# Mutating a minibinder against an ATP-dependent zinc protease

The target was a protein annotated as an ATP-dependent zinc protease, possibly just one domain of it. The site combined short stretches of strand with surrounding loops, presenting aromatic, aliphatic and basic side chains.

Target sequence: MTQSNTLGWYEWVSLPELGLPAIKAKVDTGARTSCLHTYRVEPFNRDGEPWIRFHVHPLQHNSDTSICCEAKVKEQRQVRDSGGHTTLRYVIETTISLGTLLHQVEITLTARDDMQFRMLLGRTSIPRGCVVDPHRSRLMSGKPASKKKSKKAES

Starting 65-residue minibinder: NKQMEDALKKIIDKLESLGYKVKVLGVEEENDYEYGEYELYYVVILQLIRDGRVRYAAAFIFILQ

In silico complex, binder last:
Amino acid sequence: MTQSNTLGWYEWVSLPELGLPAIKAKVDTGARTSCLHTYRVEPFNRDGEPWIRFHVHPLQHNSDTSICCEAKVKEQRQVRDSGGHTTLRYVIETTISLGTLLHQVEITLTARDDMQFRMLLGRTSIPRGCVVDPHRSRLMSGKPASKKKSKKAES
Amino acid sequence: NKQMEDALKKIIDKLESLGYKVKVLGVEEENDYEYGEYELYYVVILQLIRDGRVRYAAAFIFILQ
Repeated sequence: MTQSNTLGWYEWVSLPELGLPAIKAKVDTGARTSCLHTYRVEPFNRDGEPWIRFHVHPLQHNSDTSICCEAKVKEQRQVRDSGGHTTLRYVIETTISLGTLLHQVEITLTARDDMQFRMLLGRTSIPRGCVVDPHRSRLMSGKPASKKKSKKAES
Repeated sequence: NKQMEDALKKIIDKLESLGYKVKVLGVEEENDYEYGEYELYYVVILQLIRDGRVRYAAAFIFILQ
């Protein structure tokens, strides 16, 4: 109860439809849309619809662990980076699981290799009624998960 | 870490008894600084395979005391 609506400044989140059971996400209230660091990005067509295959390193310091993901492309969006360059980035829609939260979110895909966190959690991924504690971490994701396929479990 | 390895073995044994092949994709020790203390924990990422296909993915976070 005490942590059901409070996020720490970072959380371990799950993206179950992408087969990503855990990825460390920094809460970035300065951003509207969540962002996921990806590599080996390969657009393709499936049944006449645009899809994208991409790879993710879900662990912060271990590049040997890689998960191959596929998602339907929602759109492509022009995004200006911190260096002033405009890039075209893919946007996907997928389910985020975070503690007891489970909802659809938009995520932009980026190839930036200087991201300290592999995922940034933007405002549209934070449900109404949630707050962020900038002094604590893993407040929501640190609770025991009841399902093995979606989130962390404690032994 | 012996404690984490023992807990992981029990989890894998249970999943295998349910008919899954378990693939350990990675293990990472995390050591985060928060409020003047380091928090130490492990993150383990698994894939659960049945009928030659990945059916589920799971992660365990093992917090060291």

The binder met the site with three strands and a loop. In each round the parent was the best design so far. Mutated residues belong to the binder, and the partners they contact belong to the target. All structures and binding outcomes here were predicted by computer, not measured.

## Round 1: L15Y and Y41D

Helical L15 had no steady target contact. Y41, on the second strand, hydrogen-bonded to Y10 and W12 and packed against W12 and R138. The pair was disfavored by the calculation, and the parent stayed. Y15 remained uninvolved, D41 kept only a salt bridge to R138, and the pose shifted. Charge was probably a poor substitute for a ring beside the target's aromatics.

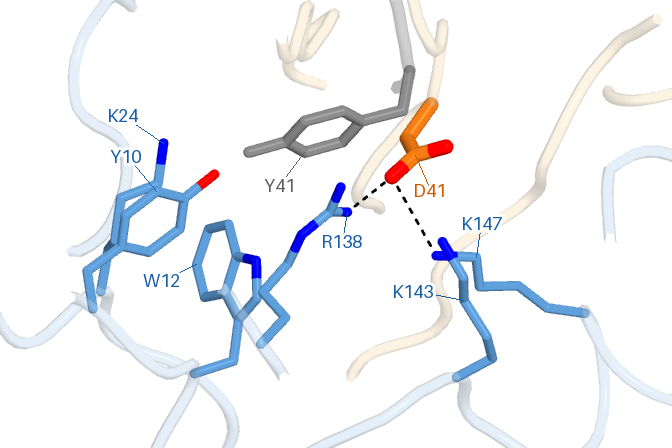
Y41D near target Y10, W12 and R138, with the old side chain gray, the new one orange and target residues blue. Here and below, any dashes link polar atoms that lie close in one sampled model; the discussion ignores those that don't recur across predictions.

## Round 2: E28R and D32E

On the first strand, E28 lay against L59, Q60 and H61 and hydrogen-bonded to the backbone of Q60, H61 and N62. D32 engaged Y10 and K24. The result was a predicted loss, and neither was kept. E32 added a salt bridge to R138, but R28 retained only L59 and the Q60 backbone. Arginine cannot accept hydrogen bonds as a carboxylate does, which may explain the looser hold on this loop.

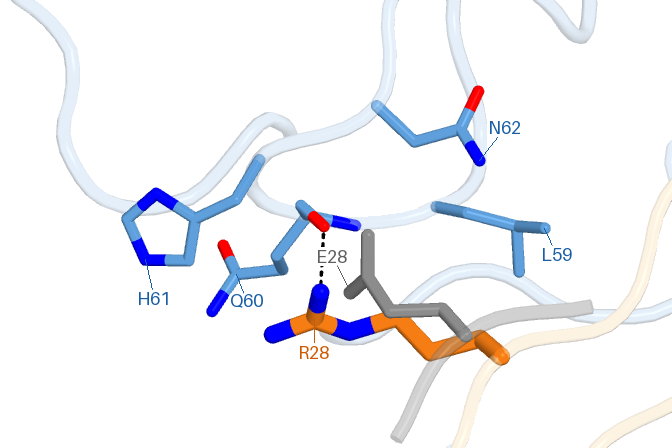
E28R beside target L59, Q60, H61 and N62.

## Round 3: L25F and D32E

First-strand L25 made a backbone hydrogen bond to T65 and packed on I67, while D32 paired with Y10 and K24. The calculation strongly disfavored the combination, which was dropped. F25 touched T65 and I67 without the hydrogen bond, and in the shifted pose E32 lost steady contact and binder E28 lost much of its hold. Since E32 had stayed engaged in round 2, the bulky ring was the likelier culprit.

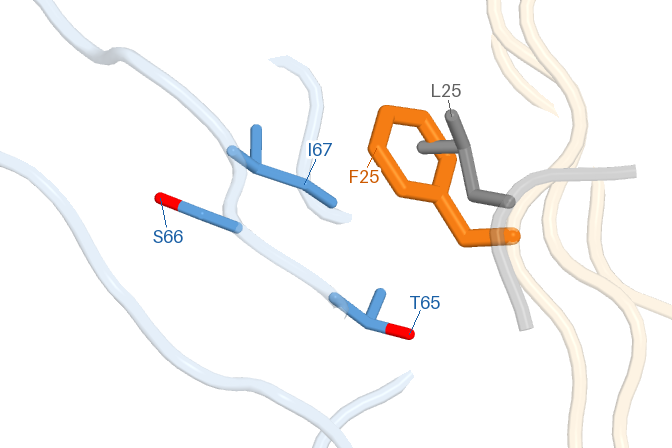
L25F beside target T65, S66 and I67.

## Round 4: E30Y

E30, on the first strand, packed on W12 and formed a salt bridge with K24. This lone mutation gave a predicted gain and became the parent. Y30 gave up the salt bridge but packed on both W12 and Q60, hydrogen-bonding to the Q60 backbone. A ring spanning the target's tryptophan and neighboring loop apparently outweighed an exposed ion pair.

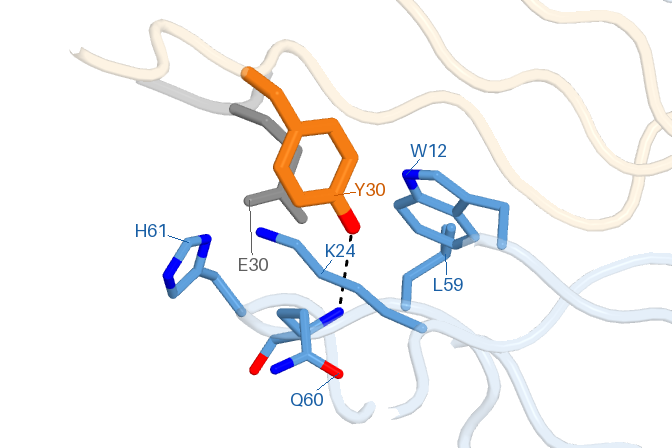
E30Y among target W12, K24 and Q60.

## Round 5: E39S and R53Y

Second-strand E39 formed a salt bridge with R138, and third-strand R53 grazed E154 and S155. The prediction hardly moved, so the parent stood. S39 hydrogen-bonded to R138, perhaps compensating for the lost ion pair, and Y53 found no steady partner.

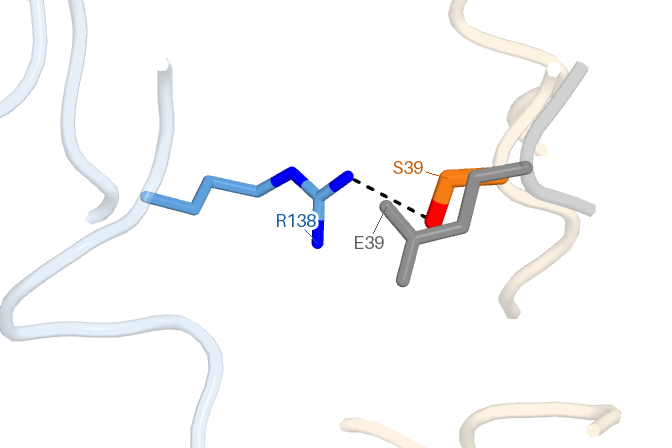
E39S beside target R138.

## Round 6: Y35N and A59S

Loop residue Y35 packed on H135 and R136 and hydrogen-bonded to the H135 backbone. Third-strand A59 rested on P21 and A22. The calculation was indifferent, and neither was retained. N35 only brushed its partners, while S59 stayed on P21 and hydrogen-bonded to its backbone. Either the loop's ring mattered little or the two changes offset each other.

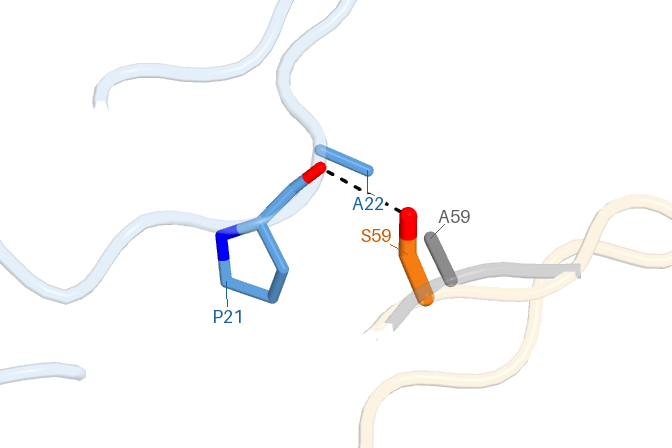
A59S beside target P21 and A22.

## Round 7: Y56E and F60R

On the third strand, Y56 skimmed K151 and F60 had no steady target contact. A large predicted loss followed, leaving the parent in place. The binder took a different pose, with E56 scarcely reaching G19 and R60 scarcely reaching P21 and A22. The old contacts did not explain this; the rings may have supported the binder's fold, or charges may have suited this nonpolar patch poorly.

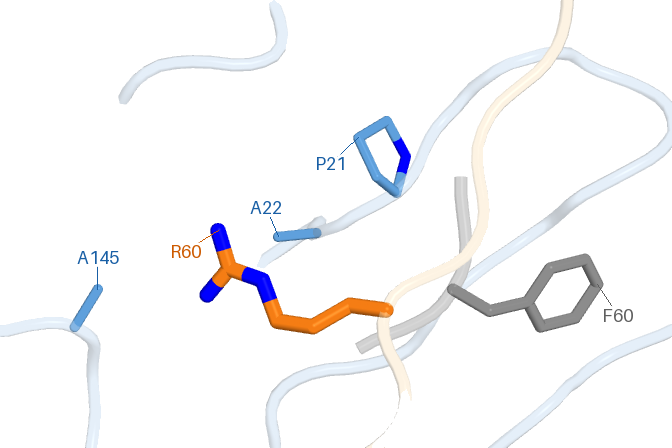
F60R near target P21 and A22, with the old binder laid onto the new pose.

## Round 8: V43F and A58G

Second-strand V43 packed on W12 and L59, and third-strand A58 lightly touched P21. The pair was heavily disfavored and discarded. F43 additionally reached A22, and G58 grazed P21 and A153. As the pose shifted, binder Y41 lost its hydrogen bond to W12 and binder I45 left L59. The ring may have crowded a snug spot, though glycine could also have loosened the strand.

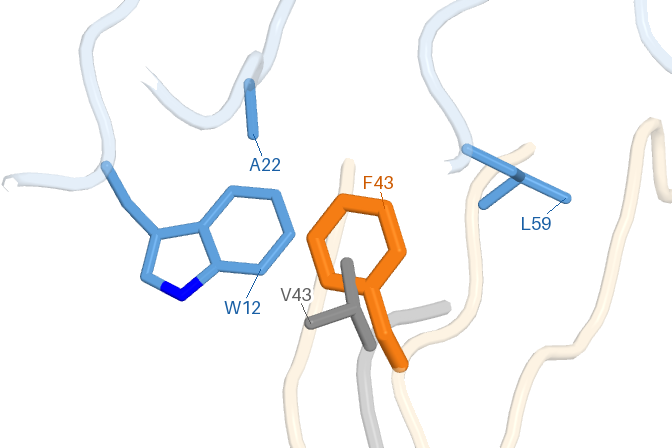
V43F among target W12, A22 and L59.

## Round 9: A59Y and F60I

A59 sat on P21 and A22, while F60 lacked a steady partner. These mutations brought a steep predicted loss and were set aside. Y59 touched the same residues and I60 still touched none steadily, so the contacts offered no explanation. Crowding at 59 or loss of the ring at 60 were both plausible.

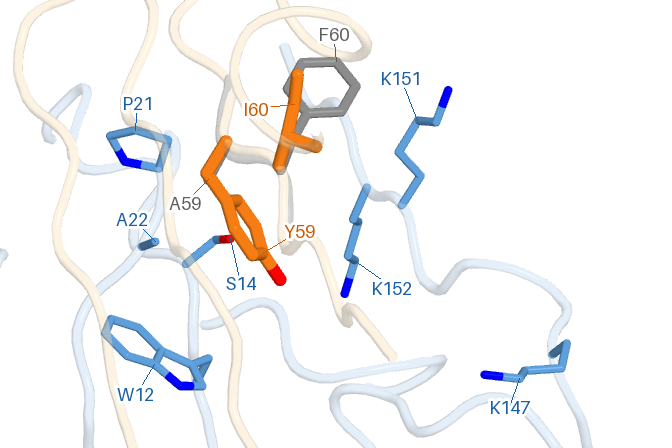
A59Y and F60I near target W12, P21 and A22.

## Round 10: Y35D and A58P

Y35 lay against H135 and R136, and A58 just reached P21. The calculation favored the pair, making this the new parent. D35 formed a salt bridge with R136, and P58 packed on P21. The pose shifted: binder E39 gained K143 and binder Y41 regained its bond to Y10, although binder D32 lost K24. An acid facing the basic loop and a compact nonpolar ring against proline both made chemical sense, but neither was tested alone.

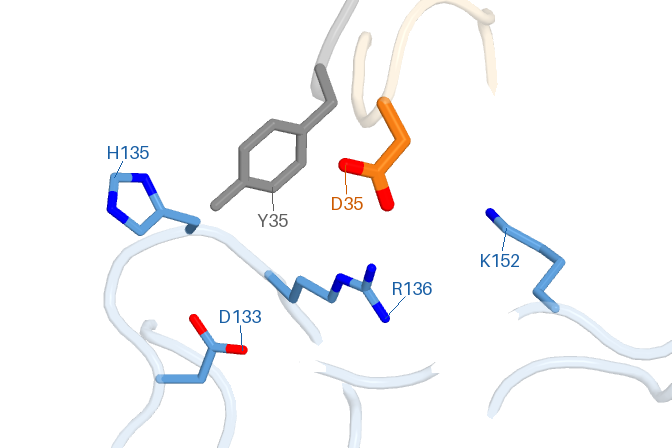
Y35D near target H135 and R136.

## Round 11: Y30F and F62M

Y30 packed on W12 and Q60 and hydrogen-bonded to the Q60 backbone. Third-strand F62 brushed R138 and G142. Predicted binding was essentially unchanged, and the parent was kept. In a shifted pose, F30 packed on W12, K24 and Q60, while M62 met P144. This suggested that the ring at 30 mattered more than its hydroxyl.

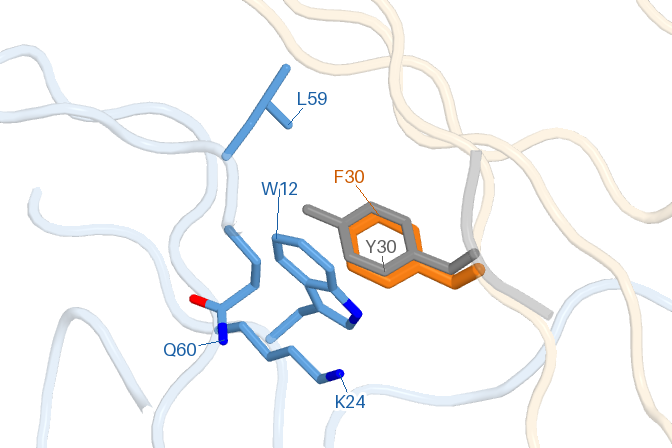
Y30F among target W12, K24 and Q60.

## Round 12: Y30E and Y41S

Y30 spanned W12 and Q60, while Y41 hydrogen-bonded to Y10 and W12 and packed on R138. Replacing both was disfavored, and the tyrosines stayed. The pose moved, with E30 bonding to Y10, W12, K24 and R138 but leaving Q60. S41 bonded only to R138, and binder V43 lost L59. Plentiful polar contacts apparently could not replace aromatic packing.

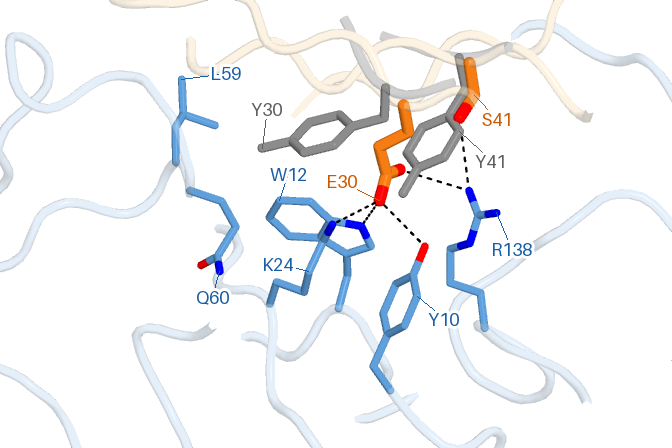
Y30E and Y41S around target Y10, W12, K24, Q60 and R138.

## Round 13: Y30V and Y56W

Y30 again started on W12 and Q60, and in this parent Y56 packed on P21 and I67. The outcome was a predicted loss, with neither carried forward. W56 kept both partners in the shifted pose, whereas V30 merely grazed Y10 and K24. Valine was probably too short to span the gap that a ring had filled.

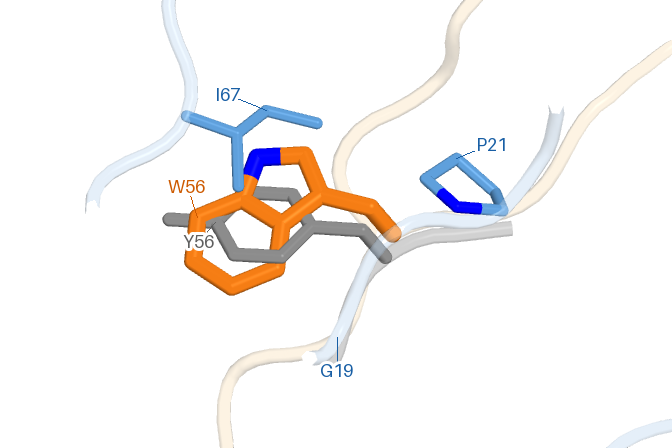
Y56W near target G19, P21 and I67.

## Round 14: Y41F and A57L

Y41 hydrogen-bonded to Y10 and W12 and leaned on R138; third-strand A57 had marginal contact with P21. The calculation rated the variant about level with the parent, which remained. F41 kept the R138 packing without the hydrogen bonds, and L57 stayed marginal. Together with rounds 1 and 12, this pointed to the ring as the useful part of residue 41.

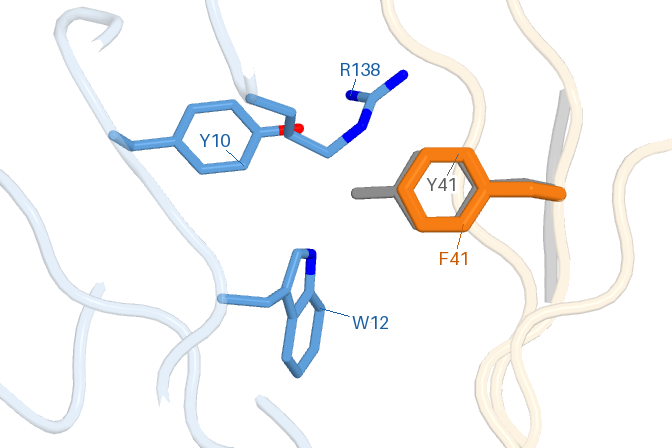
Y41F beside target Y10, W12 and R138.

## Round 15: E39K and I45F

E39 formed salt bridges with R138 and K143, and second-strand I45 nestled against P21, P58, L59 and T65. The pair was disfavored and went no further. K39 lost both bridges, while F45 added A22 as the pose shifted. Because serine had been tolerated at 39 in an earlier parent, charge repulsion or crowding by F45 seemed likelier than the lost bridges alone.

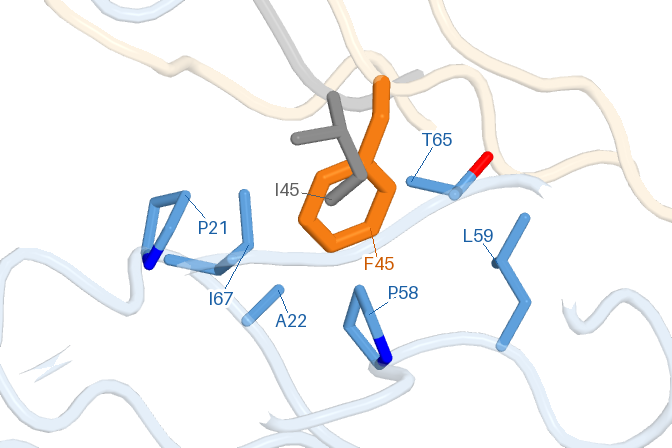
I45F among target P21, A22, P58, L59 and T65.

## Round 16: E34G and F62Y

Loop residue E34 packed on R136 and S137, hydrogen-bonded to S137 and paired with K143. F62 only skirted R138 and G142. This was a predicted gain, and both were kept. In the shifted pose, G34 and its binder neighbor Y33 made backbone hydrogen bonds to S137. Y62 packed on G142, K143 and K151 and hydrogen-bonded to the K143 backbone. Glycine may have let the loop approach more closely while the hydroxyl anchored the third strand, but their contributions could not be separated.

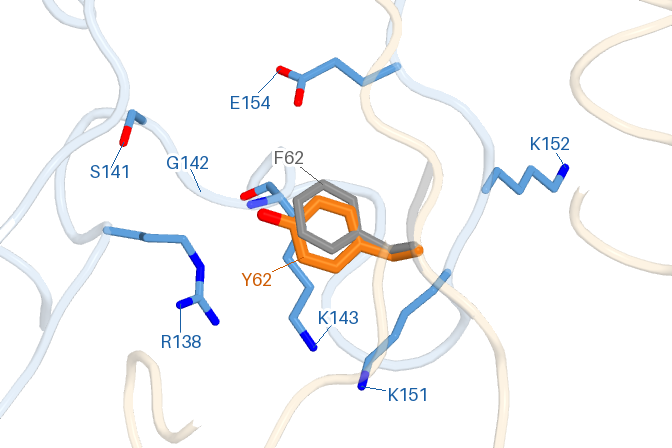
F62Y near target G142, K143 and K151.

## What the predictions favor

The best design carried E30Y, E34G, Y35D, A58P and F62Y. It was strongly favored over the start, with a confidently predicted interface.

Final sequence: NKQMEDALKKIIDKLESLGYKVKVLGVEEYNDYGDGEYELYYVVILQLIRDGRVRYAPAFIYILQ

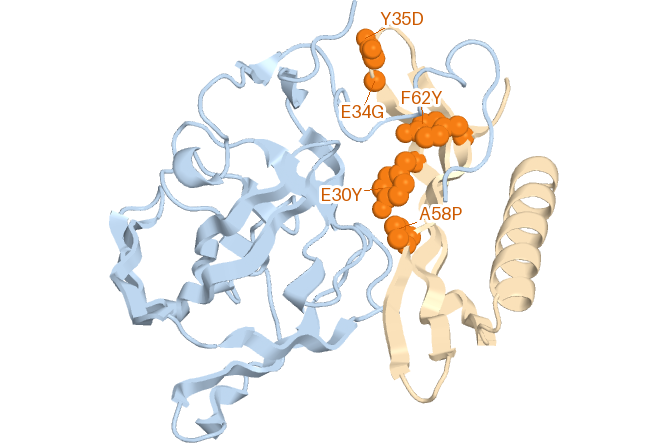
The final complex, with the target pale blue, the binder pale orange and side chains that differ from the start as orange spheres.

The predictions favor aromatic rings at binder positions 30 and 41, around target W12 and R138, with the hydroxyls apparently optional. Binder V43, I45 and P58 supplied modest nonpolar side chains for the patch formed by target W12, P21 and L59. Binder Y56 and F60 flanked it, with F60 finally packing on target W12 and A22.

At the edges, the calculation favors binder E28 against the target's Q60–N62 backbone, and acids at binder 32, 35, 37 and 39 facing target K24, R136, R138, K143 and K148. Binder L25, G34 and Y62 held the target backbone at T65, S137 and K143.

The changes to avoid, though mostly tested in pairs, are positive charge at binder 28 or 39, bulky rings at 25, 43, 45 or 59, and loss of the rings at 30, 41, 56 or 60.